Reshaping a nanobody against ribosomal protein uL22

Here is our target, bacterial large ribosomal subunit protein uL22: MEAKAVARYIRMAPRKSRVIVDLIRGKYVDEAMETLRFTGRRAAGPVQKVLASAIANAKVKFDAKVDILYIKEAFVDKGPTLRRFMPRAMGRATRINKMTSHITVVVAERQ

And here is the nanobody we start from: QVQLVESGGGLVQPGRSLRLSCAASGYDISIGKSAWYRQAPGKQRELVASIRGESGIEYADSVKGRFTISRDNGKNTVYLQMNSLKPEDTAVYYCNVAGETYWGQGTQVTVSS

Folding the sequences together gives this model.
Amino acid sequence: MEAKAVARYIRMAPRKSRVIVDLIRGKYVDEAMETLRFTGRRAAGPVQKVLASAIANAKVKFDAKVDILYIKEAFVDKGPTLRRFMPRAMGRATRINKMTSHITVVVAERQ
Amino acid sequence: QVQLVESGGGLVQPGRSLRLSCAASGYDISIGKSAWYRQAPGKQRELVASIRGESGIEYADSVKGRFTISRDNGKNTVYLQMNSLKPEDTAVYYCNVAGETYWGQGTQVTVSS
């Protein structure tokens, strides 16, 4: 039995998000939360929220025993790149490219 | 705030038993691993026992067969049953949850021959 959570359109480059999900893949969820808490990287926040959602979904779906939940799958898909203009003085505008990510976390009971 | 309160330590003769308790508040022990560590004077803190689920129990080699870790999720409490105590078990015993995040203040166990 497993449960999944997905966060879409996270304003973070996929490479930066992948560094974080690679740190937690395969860990028990309590250990993963500690890893995320202490990493200090900006991408840890969104990943923590997705992990928390996956845990909550597992509790609802199959009354999961949280202490034996582990991260069975964790991956990042590239989302759309958002192209924006920032107005500047004297009629100029600067083009800004903002990458986005879709973050997926799947948890299951180990054993 | 998370608080871990250890109790049950004391001075005992070799061969006797003690039961340590760690009552947690502000943290649900059922969501992860719970552990007992100990630190003897002049030594590094070492893992004594840990528990995750019903079957994920580990013990230090020096305590296998003598110590039993357990927990009561309904009381949010972790236990360490210490049988056949030896002078080498003398240490401050610490309860730990959430990896290395939350620690109790410790309870002294002294085994005096």

We number residues sequentially along each chain, without an antibody numbering scheme. Every structure and every effect on binding that follows is computed, and none is measured.

The site combines helical target residues (V29, D30, E31, M33, E34, R37, F38 and I55) with loop residues (Y28 and K65 to I68). In the nanobody's CDR1, I31 rests against target V66, and the K33 backbone hydrogen-bonds to target D30. CDR2 and framework R71 gather around target D67, while T101 in CDR3 hydrogen-bonds to target E34.

We compare each candidate with the reference, the best design so far, which is initially the starting nanobody. Mutations are always in the nanobody.

Candidate 1. If we make I31K and K33H in CDR1 and T101R in CDR3, predicted binding is much poorer. No reliable complex emerges, so we can only reason from the old contacts. Lysine brings a charge to where I31 meets the nonpolar target V66, and arginine is far longer than the threonine that bonds to target E34. K33 reaches target D30 through its backbone, which histidine could also offer. We cannot single out a cause.

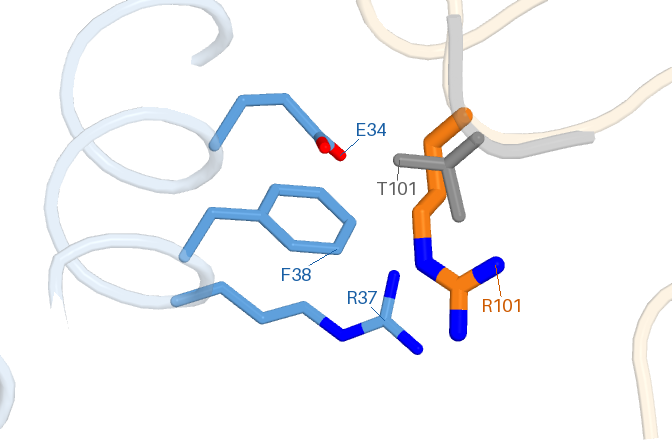
T101R overlaid on the reference pose near target E34, R37 and F38, with the old side chain gray, the new one orange and target residues blue. Here and below, any dashes link polar atoms that lie close in one sampled model; the description keeps to bonds found in a majority of the models.

Candidate 2. Combining G32F, E54P and A98L, one in each CDR, likely disfavors complex formation strongly. The original residues only graze the target: G32 at D30 and D67, E54 at K65, and A98 at E34. Afterwards, the nanobody has no dependable placement. Light contact need not mean spare room, so the two larger side chains may crowd the interface, or proline may distort CDR2.

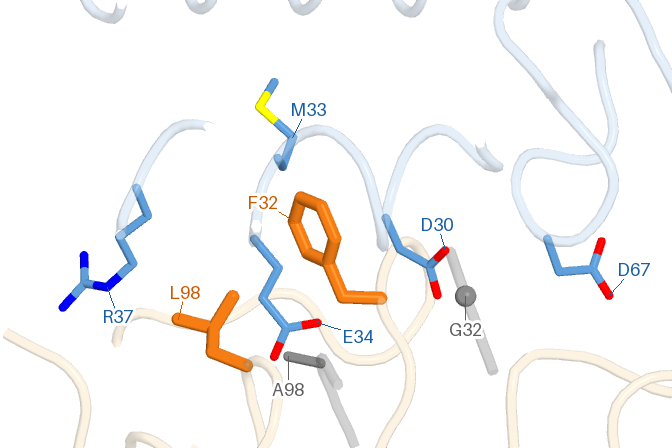
G32F and A98L with target D30, M33, E34, R37 and D67.

Candidate 3. Against the reference, the CDR3 variant E100T roughly ties on predicted affinity. The glutamate has no lasting contact with the target, whereas threonine hydrogen-bonds to target E34 through both backbone and side chain. A hydroxyl suits a carboxylate partner, but such bonds often just replace bonds to water, which may explain the tie. We keep the starting design.

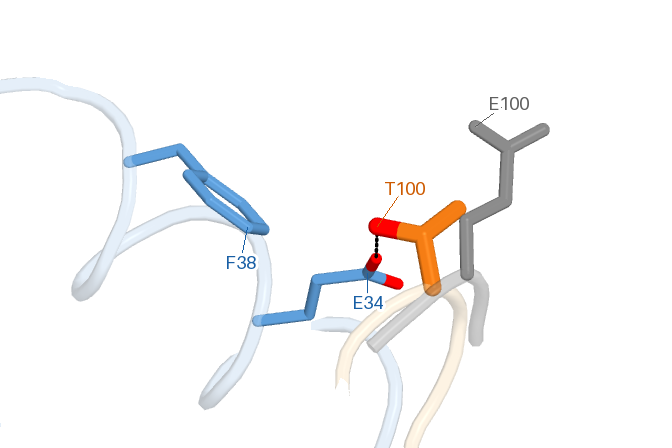
E100T with target E34 and F38.

Candidate 4. With I31F, S55G and A98G together, binding is expected to be much poorer. In the reference, I31 touches target V66, S55 in CDR2 hydrogen-bonds to target Q111, and A98 brushes target E34. Glycine removes the serine hydroxyl, and two new glycines could loosen the loops. With three changes and no trustworthy pose, however, we cannot apportion the loss.

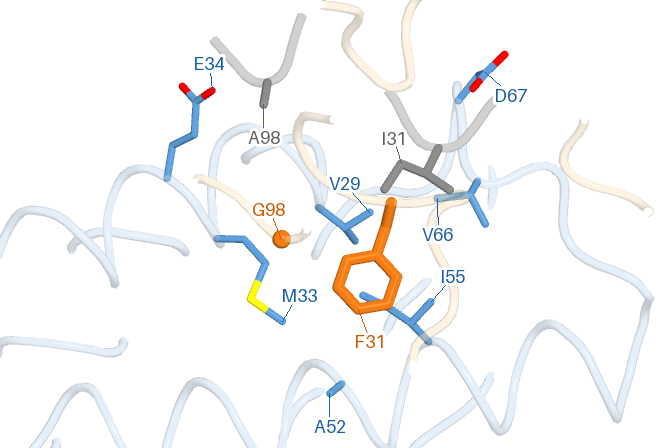
I31F and A98G with target V29, M33, E34, I55, V66 and D67.

Candidate 5. The combination of E58K, A98G and E100T is predicted to favor complex formation. T100 again makes its two hydrogen bonds to target E34. Position 98 still only skims that residue, and position 58, in CDR2, has no steady partner before or after. Since E100T alone ties, the contacts do not fully explain the gain. Removing two negative charges and adding a positive one may suit this acidic site, but no single mutation earns the credit. All three go into our new reference.

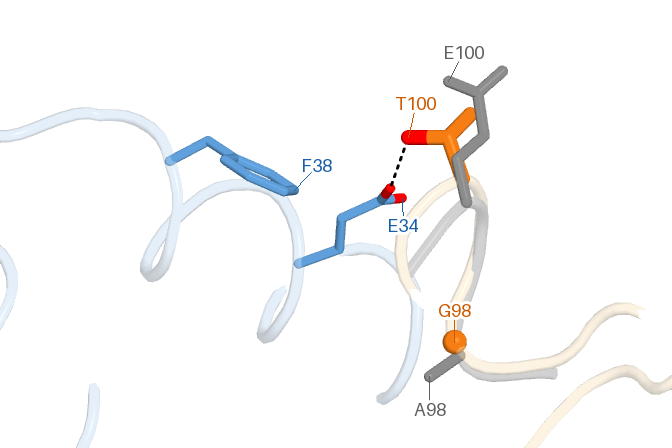
E100T and A98G with target E34 and F38.

Candidate 6. Against that reference, G98P loses heavily on predicted affinity. The glycine's slight contact with target E34 gives way to an unresolved binding mode. Both alanine and glycine are compatible with a modelled complex here, so the likely trouble is proline's ring, which restricts the backbone and could misdirect CDR3.

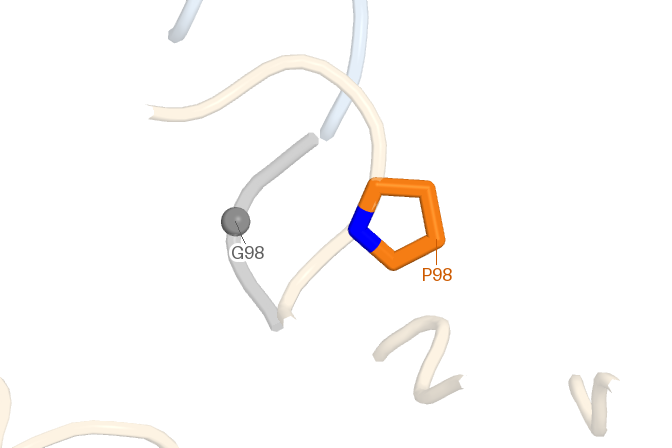
G98P overlaid on the reference pose, with no target residue near enough to draw.

Candidate 7. If G53L is made in CDR2, predicted binding is far poorer. The G53 backbone hydrogen-bonds to target D67, and with leucine we get no credible pose. Leucine has a backbone too, of course, but its branched side chain probably prevents the close approach or the loop shape that this bond requires.

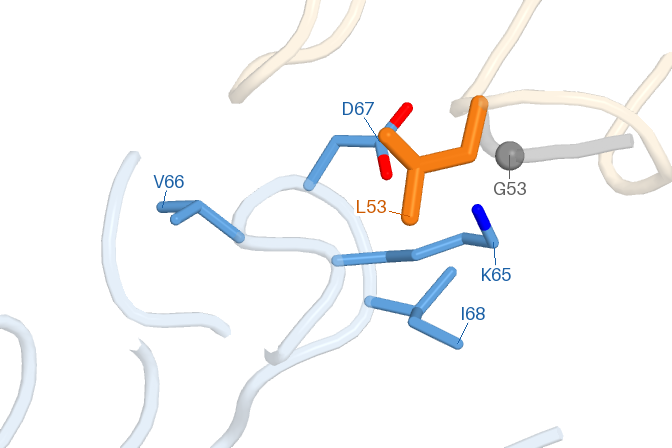
G53L overlaid on the reference pose beside target K65, V66, D67 and I68.

Candidate 8. Making G32M, G53A and G99P together likely disfavors complex formation by a wide margin. We give up three glycines: G32 near target D30 and D67, G53 bonded to target D67, and G99 at the edge of target E34. The complex becomes uncertain. Added bulk or lost backbone freedom could be responsible in any of the three loops.

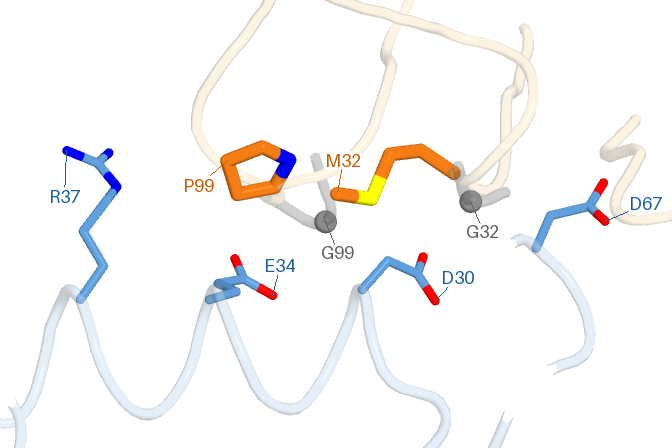
G99P and G32M overlaid on the reference pose near target D30, E34, R37 and D67.

Candidate 9. Against the reference, I31F on its own wins on predicted affinity. Isoleucine reaches only target V66, while phenylalanine lies against target V29, D30, M33, I55 and V66. The broad ring appears to fill a mostly hydrophobic pocket between the helices and the loop. Recall that candidate 4 also carries I31F, and that A98G is already in this design. That casts suspicion on S55G for the earlier loss, though the backgrounds also differ at 58 and 100. We carry F31 forward in the new reference.

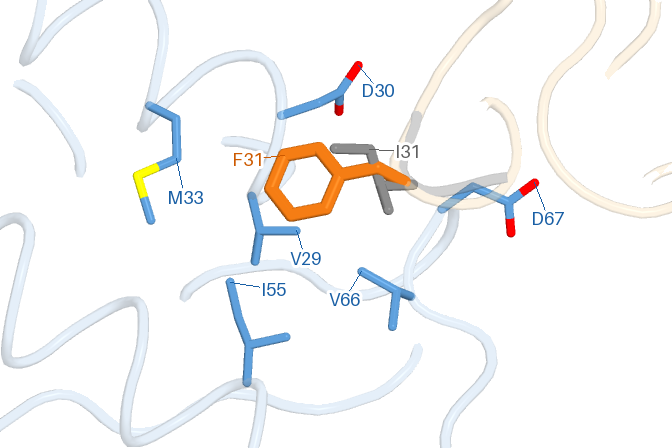
I31F with target V29, D30, M33, I55, V66 and D67.

Candidate 10. If we introduce S30A, G32H and R52S, binding is expected to be much poorer. In the reference, S30 pairs backbone to backbone with target D67, and G32 sits close by. R52, in CDR2, forms salt bridges with target D30 and E31, lies against target Y28 and D67, and hydrogen-bonds to the D67 backbone. Serine could hardly do all that, but the variant has no reliable pose and the three effects are entangled.

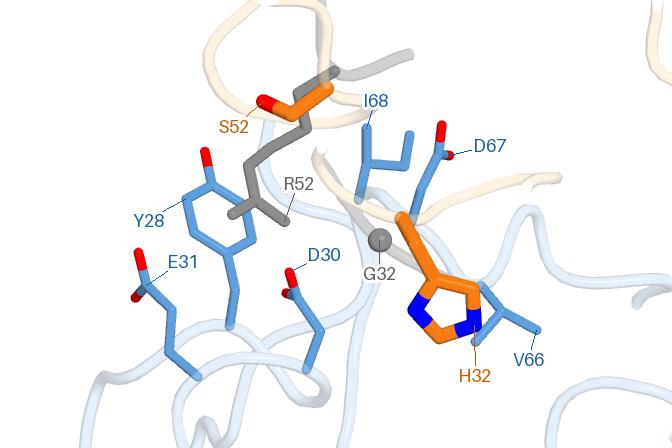
R52S and G32H overlaid on the reference pose near target Y28, D30, E31 and D67.

Candidate 11. G56N, in CDR2, likely leaves complex formation about unaffected. The glycine has no consistent partner, and asparagine just reaches target Y28. Elsewhere, the nanobody's T101 settles against target R37. These contacts seem too peripheral to matter much, and we stay with G56.

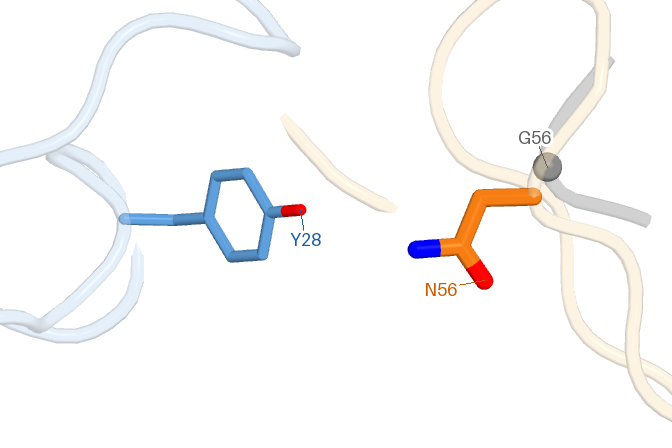
G56N beside target Y28.

Candidate 12. Against the reference, R52N loses by a large margin on predicted affinity. This time the arginine is the only thing we change, and the nanobody no longer docks convincingly. Asparagine can hydrogen-bond, but it is short and neutral. We infer that bridging target D30 and E31 while lying against target Y28 takes arginine's reach, its charge, or both.

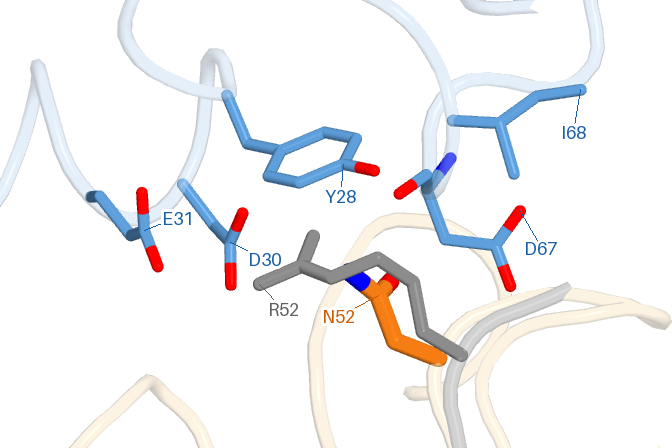
R52N overlaid on the reference pose near target Y28, D30, E31, D67 and I68.

Candidate 13. If G32A is made in CDR1, predicted binding is much poorer. Glycine makes only faint contact with target D30 and D67, yet one added methyl group leaves us without a dependable complex. Perhaps there is no room between those aspartates, or the loop needs backbone angles that favor glycine. Either would fit the losses in candidates carrying phenylalanine, methionine or histidine here.

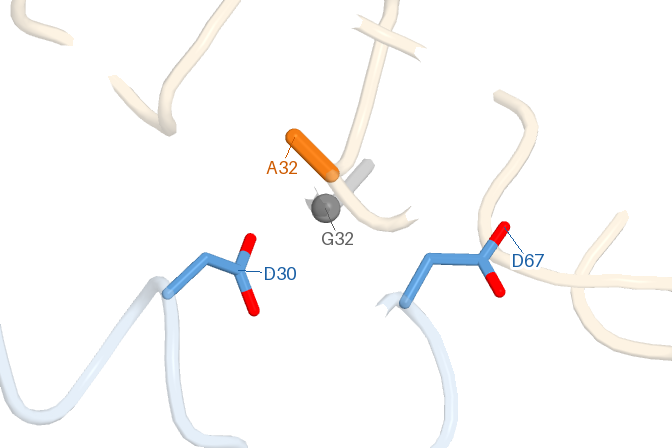
G32A overlaid on the reference pose with target D30 and D67.

Candidate 14. F31R is predicted to disfavor complex formation strongly. Here we do get a pose, but a different one. Position 31 leaves the pocket around target V29, M33, I55 and V66, and instead hydrogen-bonds to the backbone of target R110 and leans on target Q111. Burying a charge among nonpolar side chains is probably too costly. So even at an acidic site, it matters where a positive charge goes.

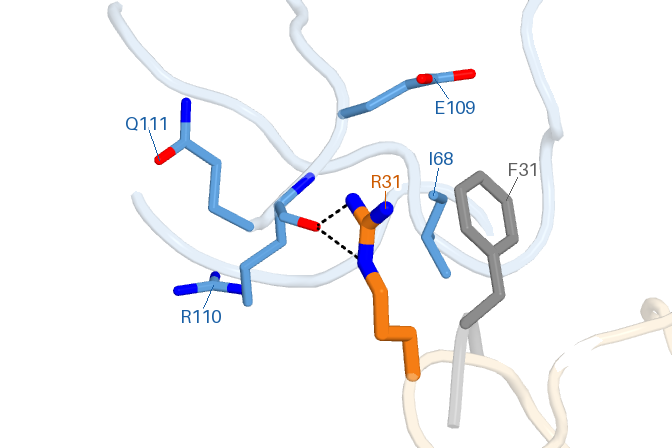
F31R in the new pose, with the old binder overlaid, near target I68, E109, R110 and Q111.

Candidate 15. Against the reference, the CDR1 variant with S30K, F31V and K33E loses heavily on predicted affinity. No pose can be trusted. Valine is probably too small for the pocket that F31 fills, glutamate brings a negative charge toward target D30, and lysine might disturb the backbone pairing of S30 with target D67. Any of these could contribute.

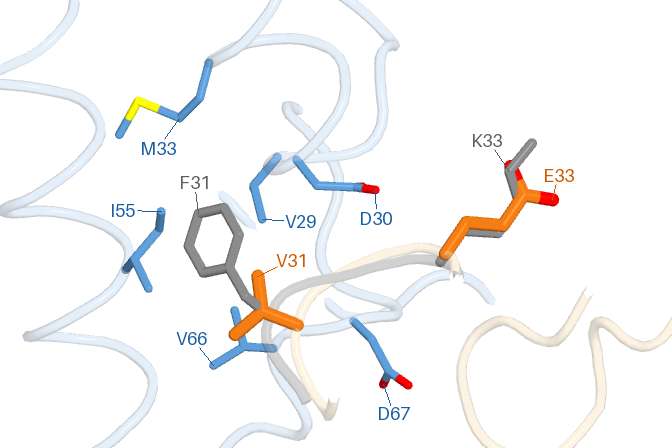
F31V and K33E overlaid on the reference pose near target V29, D30, M33, I55, V66 and D67.

Candidate 16. With R52D, binding is expected to be far poorer, and the nanobody's placement is again uncertain. A short acid now stands where arginine pairs with target D30 and E31, so attraction could turn to repulsion. But neutral asparagine also fares badly, which suggests that losing the arginine's contacts is enough.

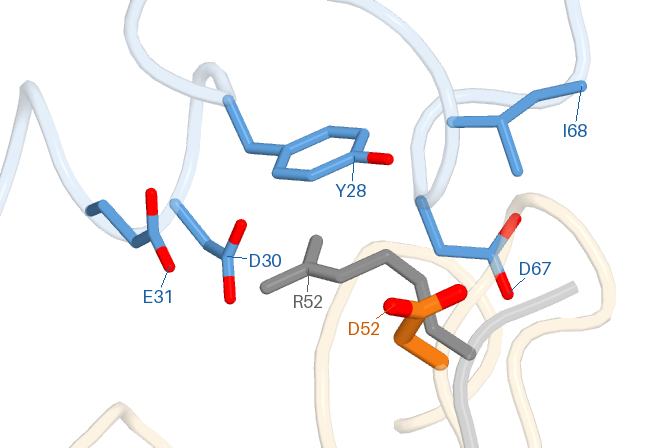
R52D overlaid on the reference pose near target Y28, D30, E31, D67 and I68.

Candidate 17. G53H likely disfavors complex formation sharply. We lose the well-defined pose in which the G53 backbone bonds to target D67. A polar ring thus brings the same kind of loss as nonpolar leucine, pointing to space or backbone shape as the constraint.

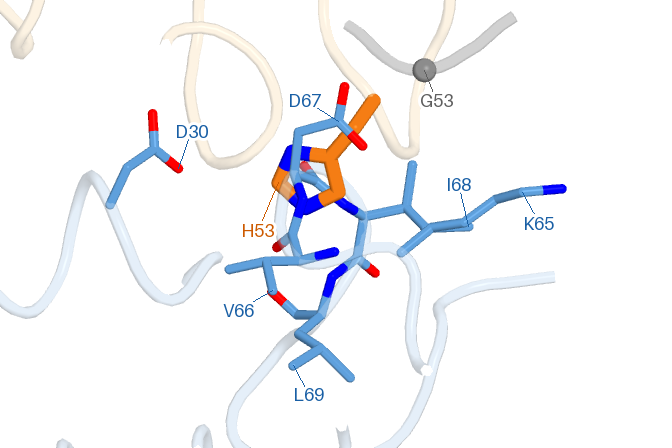
G53H overlaid on the reference pose near target D30 and K65 to L69.

Candidate 18. Against the reference, S30R loses by a wide margin on predicted affinity. You might expect arginine to suit target D67, but S30 meets that residue backbone to backbone, and the variant yields no convincing complex. The contacts do not explain this result, although a long side chain could upset the local shape of CDR1.

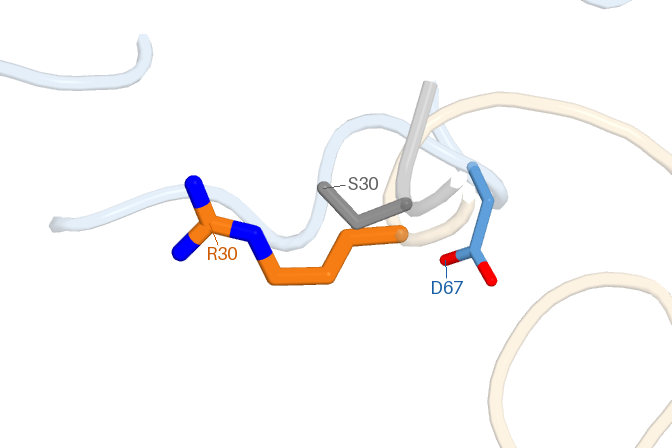
S30R overlaid on the reference pose beside target D67.

Our best design overall is therefore candidate 9, which carries I31F, E58K, A98G and E100T. It is predicted to bind far better than the starting nanobody, with moderate confidence in the modelled interface.

Here is its sequence: QVQLVESGGGLVQPGRSLRLSCAASGYDISFGKSAWYRQAPGKQRELVASIRGESGIKYADSVKGRFTISRDNGKNTVYLQMNSLKPEDTAVYYCNVGGTTYWGQGTQVTVSS

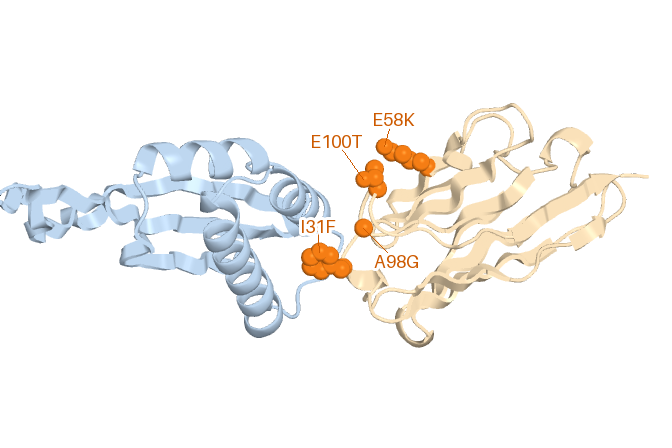
The final complex, with the target pale blue, the nanobody pale orange and the side chains that differ from the start as orange spheres.

So what does this target want from a binder? The predictions favor a large hydrophobic side chain at nanobody position 31, with phenylalanine the best of those tried, to fill the pocket lined by target V29, M33, I55 and V66. They favor arginine at 52, long and positive, to span target D30, E31 and Y28.

They also favor a close fit around target D67, which the nanobody holds through the backbones of S30 and G53, through R52, and through a salt bridge from R71. Keep serine at 30 and glycine at 32 and 53. Nearby, the nanobody's K33 backbone bonds to target D30 and its E54 pairs with target K65, though neither position is tested alone. In CDR3, the small hydroxyl side chain of T100 engages target E34, but we see a predicted gain only when it comes with K58 and G98.

Finally, the predictions argue against arginine at 30 or 31, a short neutral or acidic residue at 52, even a methyl group at 32, bulk at 53, and proline at 98.